User: The target is Holliday junction resolvase.

Target sequence: MVMKGGKPALARDFGVRSRALEHARWRFLSIDPGDEHVGLAEFERKADGVWYCVWAGEMTPEVFLPWFVEGLKMDRWEHVVVESWHLFPESAKFYVGSDMPTSRLIGSITALAAYIPDEGAWFDDPVVVTLQSPQIKVPTRSILKRRKLRSVAKVLKVSGDHASDAELHGFKYLVDHKLTFENTTQQERRLAAEHPPLTHSHALW

Starting binder sequence: MSKEEFERLADLVVSFLQNVKEPTPEEIIKYAKENPDLAPYFLKALLGLGIIKSKEEAEEIYERFKKEVS

The two are predicted to dock like this:
């Protein structure tokens, strides 16, 4: 399990960068890389030990990359989850060359995650980058639908599917690693506190 | 790192992911030799991806790489 022993690692970096870490130490970013639209979702483990999707949004690559660098400099995420097409052996040849801008973005994310954090320690505590197949989105959506969860991207009225696709990748990561995440009651309580009372039925997965 | 060096690192990582089905130390070193000055960053990227399984393995591969290019 990628997160085995993760709590001890969280206790070690509480310097100037750790003010953000004290509020978001157990945080990962999920990315749906696209040519014109980068879907994003942030996941945070709260004090109750439960993971929540706390934000979902969309940026162009030109806005995303500086924002991502800033987040890496602030040690905002210990993990990054990225959609990647190369996990399909039958389709691997078709993805080469046909997704050049998306391939470059995945390369850039990986290179930045290696270069930016911890300038002084070559191999110490790299930001973990998990690549996930696009094919996980349909089964993941079915899980979230059966659990009657809402999409944060839809609650925030983010247009298009890119932000919600990033959410799906983040939840797939949580499912795969058997990490406890919000149930319907927890989600509704948090959403009501953060967004004025309105029906969120349209935001169901 | 310059913009050009960063872009070469990103391209190196993508090329490795697209072309290497069984990432052995030999294949990792082969790719590192294409851009020797980027080798530490390339290995750190592979460690972050989990292709290199531990810090100790990354250090062993880097030492072997250095001997082969010296």
């Amino acid at each position: 399990m990628v997160m085995k022993g993760g709590k001890p690692a969280l206790a070690r970096d509480f310097g100037v960068r750790s003010r953000a870490l004290e509020h978001a130490r157990w945080r990962f970013l999920s990315i749906d890389p696209g040519d014109e639209h980068v879907g994003l979702a942030e996941f945070e483990r709260k004090a109750d030990g439960v993971w929540y999707c706390v934000w979902a949004g969309e940026m162009t690559p030109e806005v995303f990359l500086p924002w991502f660098v800033e987040g890496l400099k602030m040690d905002r995420w210990e993990h990054v989850v990225v959609e990647s097409w190369h996990l399909f052996p039958e389709s691997a040849k078709f993805y080469v060359g046909s997704d050049m801008p998306t391939s470059r973005l995945i390369g850039s994310i990986t290179a930045l995650a290696a270069y930016i954090p911890d300038e002084g320690a070559w191999f110490d505590d790299p930001v973990v980058v998990t690549l996930q197949s696009p094919q996980i989105k349909v089964p993941t959506r079915s899980i979230l639908k059966r659990r009657k969860l809402r999409s944060v991207a839809k609650v925030l009225k983010v247009s298009g599917d890119h932000a919600s696709d990033a959410e799906l990748h983040g939840f797939k990561y949580l499912v795969d690693h058997k990490l406890t995440f919000e149930n319907t009651t927890q989600q509704e309580r948090r959403l009501a506190a953060e967004h004025p009372p309105l029906t969120h039925s349209h935001a169901l997965w | 790192m310059s913009k050009e060096e960063f872009e070469r690192l990103a391209d190196l990582v993508v090329s490795f992911l697209q072309n290497v089905k069984e990432p052995t130390p030999e294949e990792i070193i082969k790719y590192a030799k294409e851009n020797p000055d980027l080798a530490p960053y390339f290995l750190k990227a592979l460690l972050g991806l989990g292709i290199i399984k531990s810090k100790e393995e990354a250090e062993e591969i880097y030492e072997r790489f250095k001997k082969e290019v010296s």

Model: All structures and binding outcomes here are model predictions, so experiments might show something different.

User: The first step is Leu9Val in the binder. How does it fare?

Model: It underperforms the starting design in silico by a wide margin. Leu9, in the binder's first helix, rests against target Ala111, and with valine the model finds no reliable binding arrangement. Valine is shorter and less suited to a helix, so it may fail to reach the small alanine. The starting design remains the template.

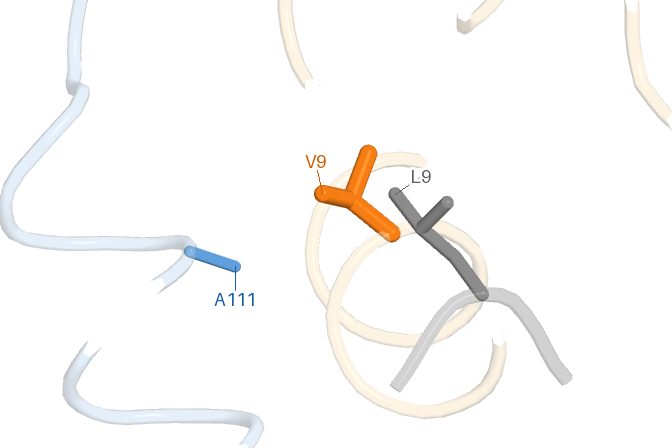
Leu9Val beside target Ala111, with the old side chain in gray, the new one in orange and target residues in blue. These views use one predicted model apiece and draw its polar contacts as dashes; the discussion ignores those that don't recur across predictions.

User: What about Glu59Phe?

Model: This comes out ahead in the prediction and becomes the template. Glu59, in the fourth helix, has no lasting contact with the target, whereas phenylalanine lies against target Leu10 and Ala11. Covering these nonpolar side chains with a ring plausibly explains the gain. Elsewhere, binder Tyr41 now touches target Gly120, and binder Lys55 forms a salt bridge with target Asp125.

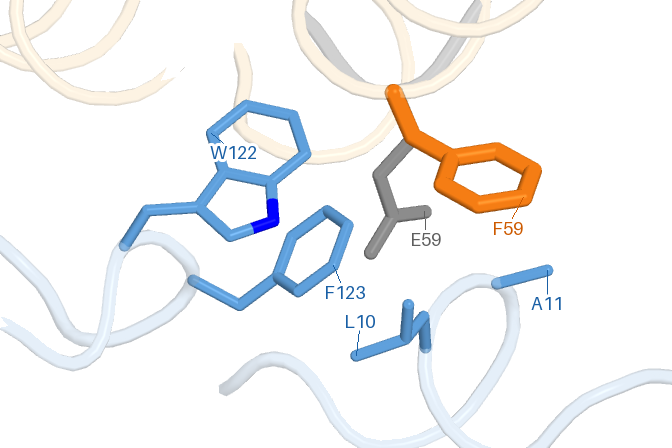
Glu59Phe with target Leu10, Ala11, Trp122 and Phe123, the old binder overlaid on the new pose.

User: How does Phe6Tyr + Lys55Ile do?

Model: The pair falls far behind in the prediction. In the template, binder Phe6 sits against target Ser108, Ala111 and Leu112, while binder Lys55 touches target Phe14, hydrogen-bonds to the target's Phe123 backbone and pairs with its Asp125. The variant cannot be placed with confidence. Tyrosine adds a hydroxyl at a largely nonpolar contact and isoleucine removes a charge, so either could be responsible.

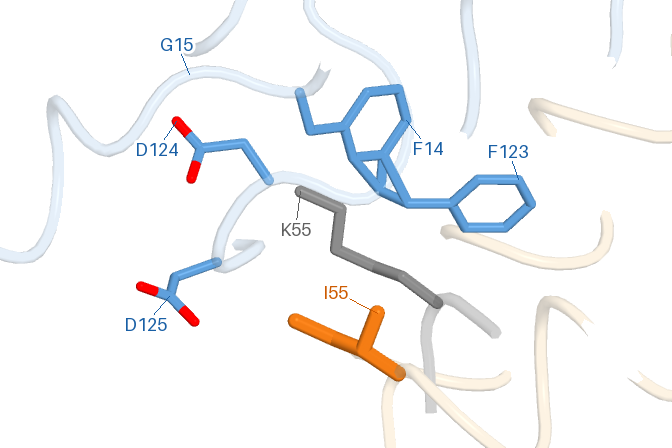
Lys55Ile near target Phe14, Phe123, Asp124 and Asp125.

User: And Lys55Thr + Tyr62Val?

Model: It underperforms heavily in silico, with no dependable pose. Threonine is too short and lacks the charge to replace lysine's salt bridge to target Asp125, and valine gives up the ring that binder Tyr62 lays against target Trp122. Both changes shorten side chains on the fourth helix, and their effects cannot be separated.

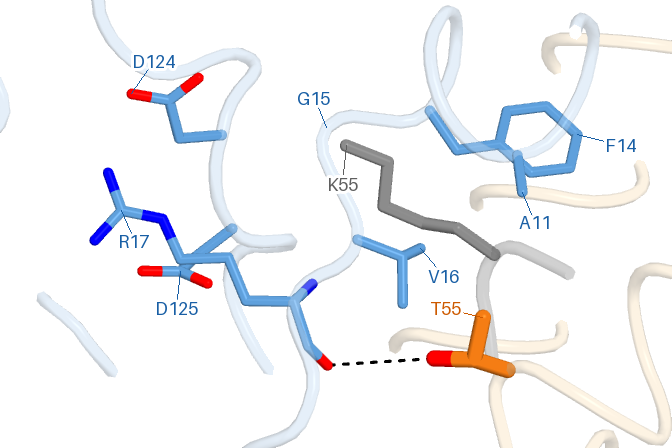
Lys55Thr near target Phe14, Arg17, Asp124 and Asp125.

User: What does Leu9Lys do?

Model: The prediction puts it far behind the template, and the binder's position becomes uncertain. Lysine has enough length, but it brings a charge to the nonpolar contact with target Ala111. Together with the valine result, this suggests that the site needs both reach and hydrophobic character.

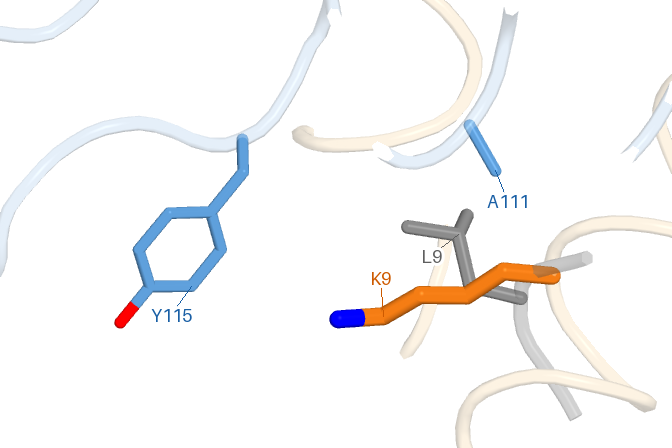
Leu9Lys beside target Ala111 and Tyr115.

User: How about Ala10Lys?

Model: In silico, it underperforms badly. Binder Ala10 sits against target Gly107, where the absence of a side chain lets the helices approach closely. With lysine, no convincing complex emerges, probably because a long side chain has no room there.

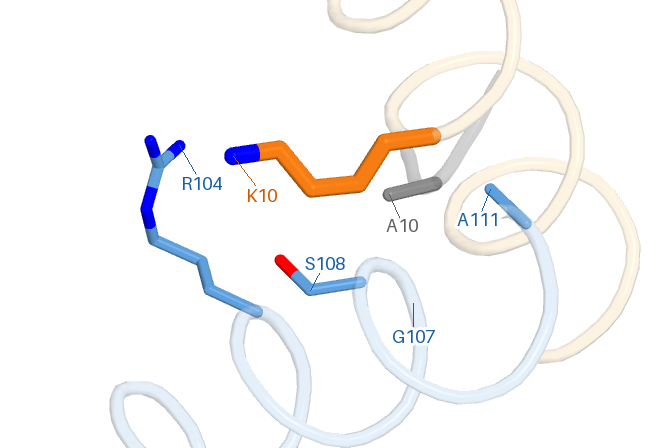
Ala10Lys with target Arg104, Gly107, Ser108 and Ala111.

User: What happens with Lys44Tyr?

Model: It comes out far behind in the prediction. Lys44, in the binder's third helix, hydrogen-bonds to the backbone of target Ala114 and Ala121 and lies against target Trp122 and Pro126. Tyrosine yields no reliable pose. A rigid ring probably cannot imitate a flexible chain that delivers a positive group to backbone oxygens.

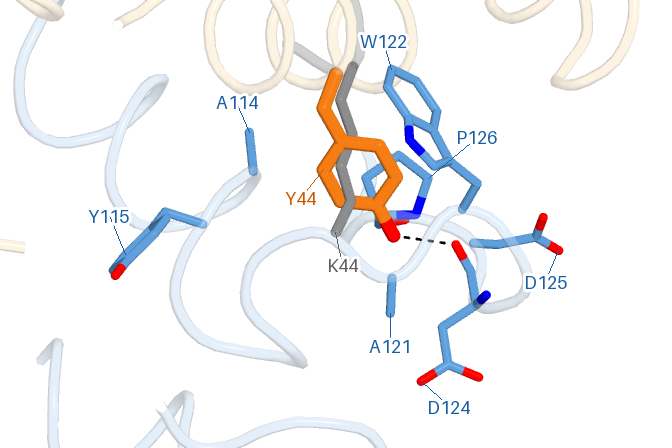
Lys44Tyr among target Ala114, Ala121, Trp122 and Pro126.

User: What is the outcome of Gly48Tyr + Leu49Phe?

Model: This step strongly underperforms in silico. Binder Gly48 makes a backbone-to-backbone hydrogen bond with target Val129, and binder Leu49 nestles against target Thr110, Val129 and Leu131. With aromatic rings at both positions, the model cannot settle on a placement. Crowding of this close approach is a likely cause, though neither mutation is tested alone.

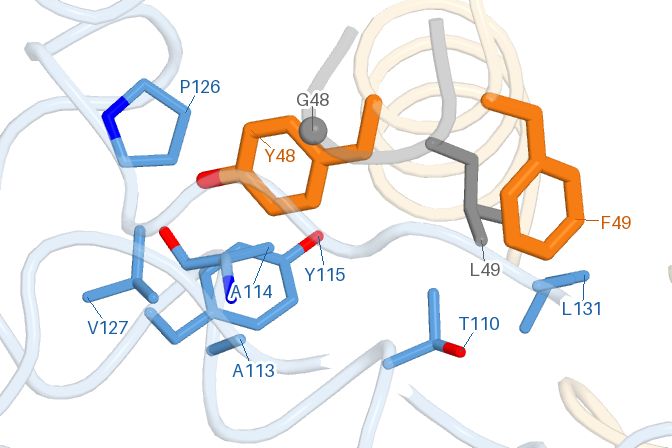
Gly48Tyr + Leu49Phe near target Thr110, Ala114, Pro126 and Leu131.

User: And Phe6Ile + Lys44Glu?

Model: The prediction leaves this pair far behind, without a trustworthy pose. Isoleucine offers less surface than phenylalanine to target Ala111 and Leu112. Glutamate cannot donate lysine's hydrogen bonds to the target backbone, and it puts a negative charge near target Asp124 and Asp125. That would fit a need for lysine at binder position 44, but Phe6Ile may contribute too.

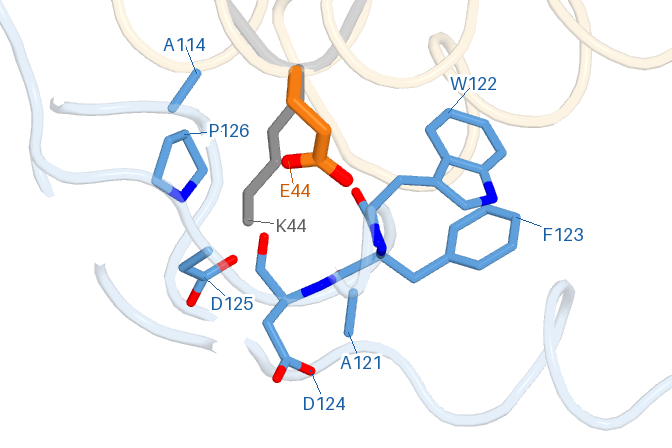
Lys44Glu with target Ala114, Ala121, Asp124 and Asp125, the variant overlaid on the earlier design's pose.

User: How does Lys55Met fare by itself?

Model: It underperforms in silico by a large margin. Methionine still touches target Phe14 and rests on target Phe123, but the backbone hydrogen bond and the salt bridge to target Asp125 are gone. Since methionine roughly preserves lysine's shape, the charged tip seems to be what matters in this template. That also fits the isoleucine and threonine variants.

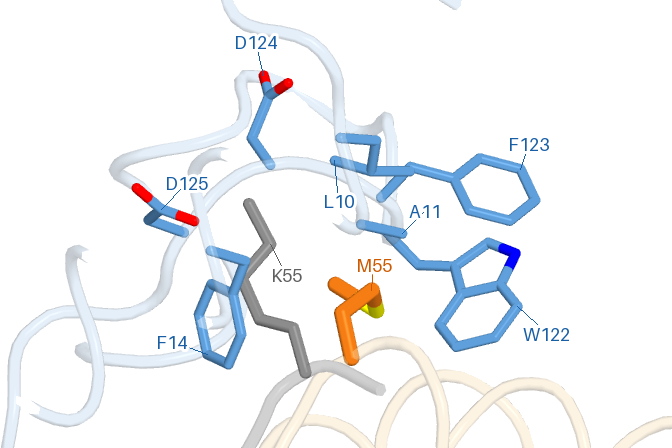
Lys55Met with target Phe14, Phe123, Asp124 and Asp125.

User: What about Tyr41Glu?

Model: This lands far behind in the prediction. Tyr41, in the binder's third helix, contacts target Tyr115 and Gly120 and hydrogen-bonds to that glycine's backbone. Glutamate leaves the pose unresolved. Losing the ring may matter, as may bringing a negative charge toward the target loop that carries Asp118, Asp124 and Asp125.

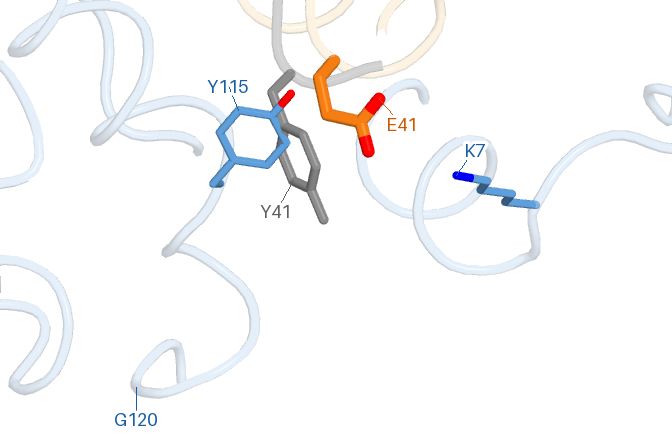
Tyr41Glu near target Lys7, Tyr115 and Gly120.

User: How does Leu9Val do on the current template?

Model: It again underperforms severely in silico, with no reliable placement. The added Phe59 on the binder evidently does not make up for shortening the side chain that faces target Ala111.

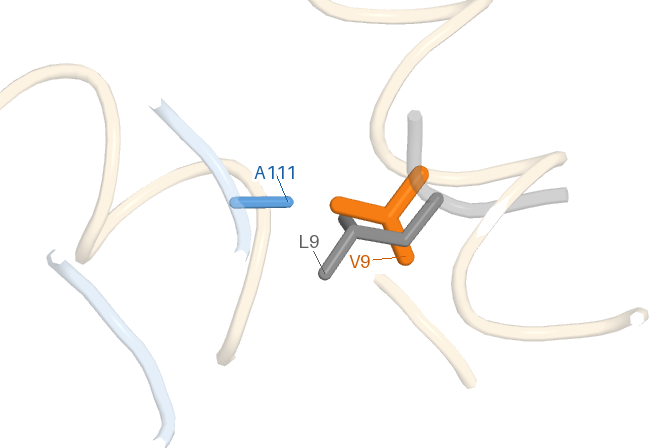
Leu9Val beside target Ala111.

User: What comes of Met1Leu + Phe59Asn?

Model: The pair comes out far behind in the prediction. Leucine at the binder's N-terminus still touches target Tyr115, but the backbone hydrogen bond there disappears. Asparagine loses the ring's contacts with target Leu10 and Ala11, and binder Tyr41 no longer rests on target Gly120. This largely reverses what Glu59Phe adds, although Met1Leu may share the blame.

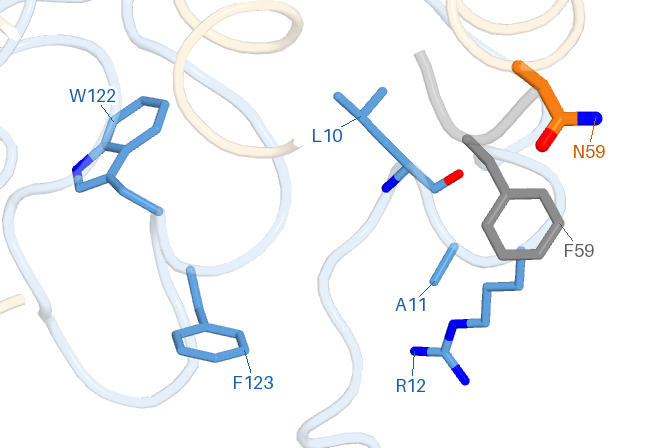
Phe59Asn with target Leu10, Ala11, Trp122 and Phe123.

User: And Pro25Ser + Ala58Arg?

Model: It outperforms the template in silico, and both mutations carry forward. Binder position 25, in the second helix, has no persistent target contact with either residue. Ala58, in the fourth helix, only grazes target Trp122, whereas arginine lies along target Trp122 and Phe123 and hydrogen-bonds to the backbone of both and of target Asp124.

Binder Tyr41 also gains contact with target Trp122, while binder Lys55 loses its contact with target Phe14 and its hydrogen bond to target Phe123. Arginine's long, hydrogen-donating side chain suits this loop and is the likelier source of the gain, but it is not tested alone.

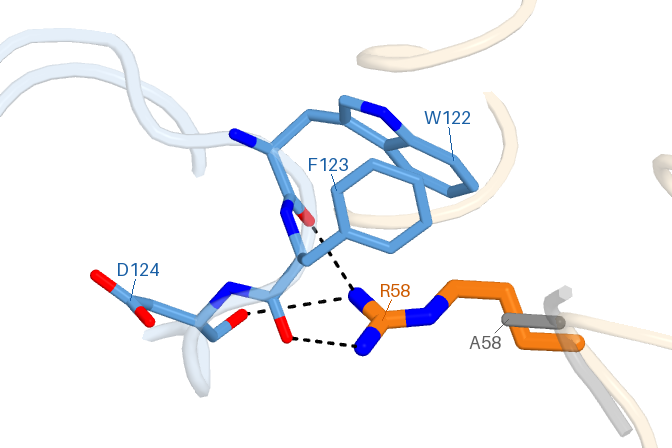
Ala58Arg with target Trp122, Phe123 and Asp124.

User: What does Ala10Leu + Ala45Leu give?

Model: In the prediction it drops far behind, and no credible pose forms. Binder Ala10 faces target Gly107, and binder Ala45 just brushes target Thr110 and Ala114. Leucines may wedge the helices apart. Either could be at fault, but the earlier lysine result also suggests little room at position 10.

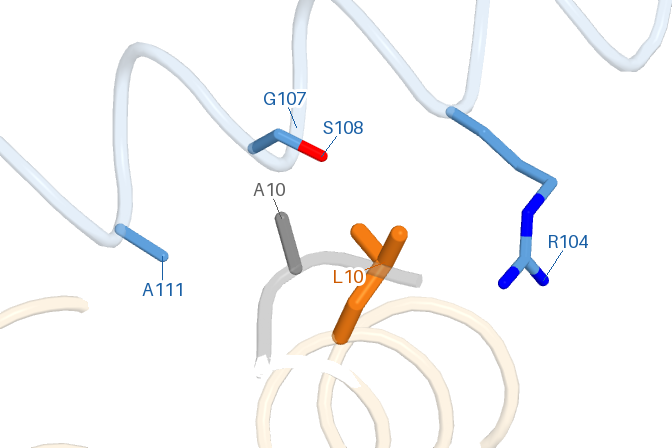
Ala10Leu with target Arg104, Gly107, Ser108 and Ala111.

User: How does Val13Ile fare?

Model: It comes out ahead in the prediction and joins the template. Val13, in the binder's first helix, touches target Thr110. Isoleucine keeps that contact and also reaches target Ala111. Its extra carbon probably fills a small gap while preserving valine's branched, nonpolar character.

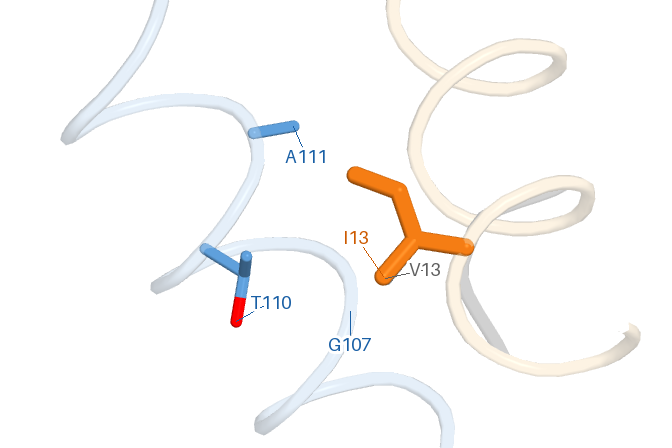
Val13Ile with target Gly107, Thr110 and Ala111.

User: What about Tyr41Asn + Leu47Lys?

Model: Together they outperform in silico and give the new template. Asparagine gives up tyrosine's packing and hydrogen bond, only skimming target Ala114, Tyr115 and Gly120. Lysine, also in the third helix, keeps leucine's contact with target Pro126 and adds a salt bridge to target Asp125.

The surroundings shift as well. Binder Lys44 pairs with target Asp118 but leaves target Trp122 and Pro126, and binder Lys55 loses its bridge to target Asp125. Binder Leu17 meets target Leu87, and binder Leu43 meets target Trp122. Neither mutation can be credited alone. Still, the ring at position 41 is dispensable here, which hints that charge is the problem with Tyr41Glu.

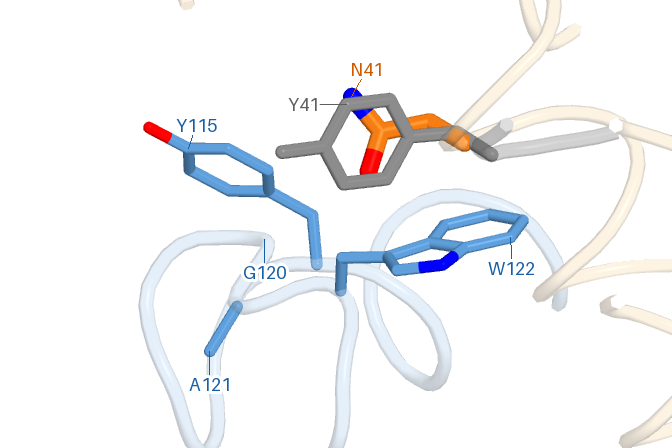
Tyr41Asn with target Tyr115, Gly120, Ala121 and Trp122.

User: And Pro40Leu?

Model: It underperforms in silico, so the template keeps its proline. Both side chains, early in the binder's third helix, rest on target Trp122. With leucine, binder Leu43 loses that tryptophan, while binder Phe6 gains contact with target Ala111. The contacts do not clearly explain the decline, though proline's compact ring may leave Leu43 more room.

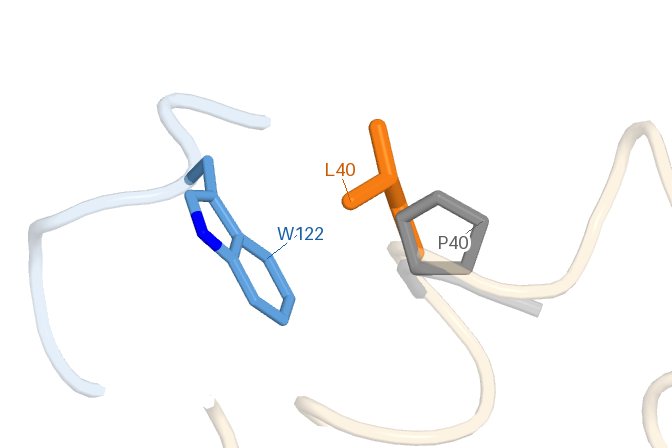
Pro40Leu beside target Trp122.

User: Which design is best overall?

Model: It is the template carrying Val13Ile + Pro25Ser + Tyr41Asn + Leu47Lys + Ala58Arg + Glu59Phe. It comes out far ahead of the starting design in the prediction, with a confidently modelled interface.

Final binder sequence: MSKEEFERLADLIVSFLQNVKEPTSEEIIKYAKENPDLAPNFLKALKGLGIIKSKEERFEIYERFKKEVS

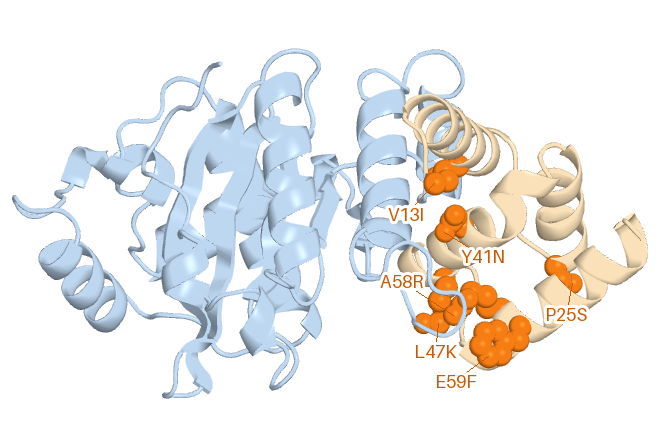
The whole final complex, with the target in pale blue, the binder in pale orange and side chains that differ from the start as orange spheres.

User: What does this target want from a binder?

Model: Along the target helix from Ser103 to Tyr115, the predictions favor closely fitted nonpolar side chains: binder Phe6 against target Leu112 and Tyr115, Leu9 against target Ala111, Ile13 against target Thr110 and Ala111, and a small Ala10 opposite target Gly107. Nearby, binder Gly48 hydrogen-bonds to the backbone of target Val129, and binder Leu49 packs against that strand residue and target Leu131.

At the target's acidic loop, they favor long, positively charged side chains. Binder Lys44 pairs with target Asp118, binder Lys47 and Arg58 pair with target Asp125, and binder Lys44, Lys55 and Arg58 hydrogen-bond to the target backbone. Target Trp122 is covered by binder Pro40, Leu43, Arg58, Phe59 and Tyr62, with the ring of Phe59 now lying on that tryptophan and target Phe123.

The predictions disfavor a shorter or charged residue at binder position 9, bulk at 10, leucine at 40, glutamate at 41, and replacing the lysines at 44 or 55. Enlarging binder positions 45, 48 and 49 or altering Phe6 and Tyr62 also looks risky, though that evidence comes only from combined mutations.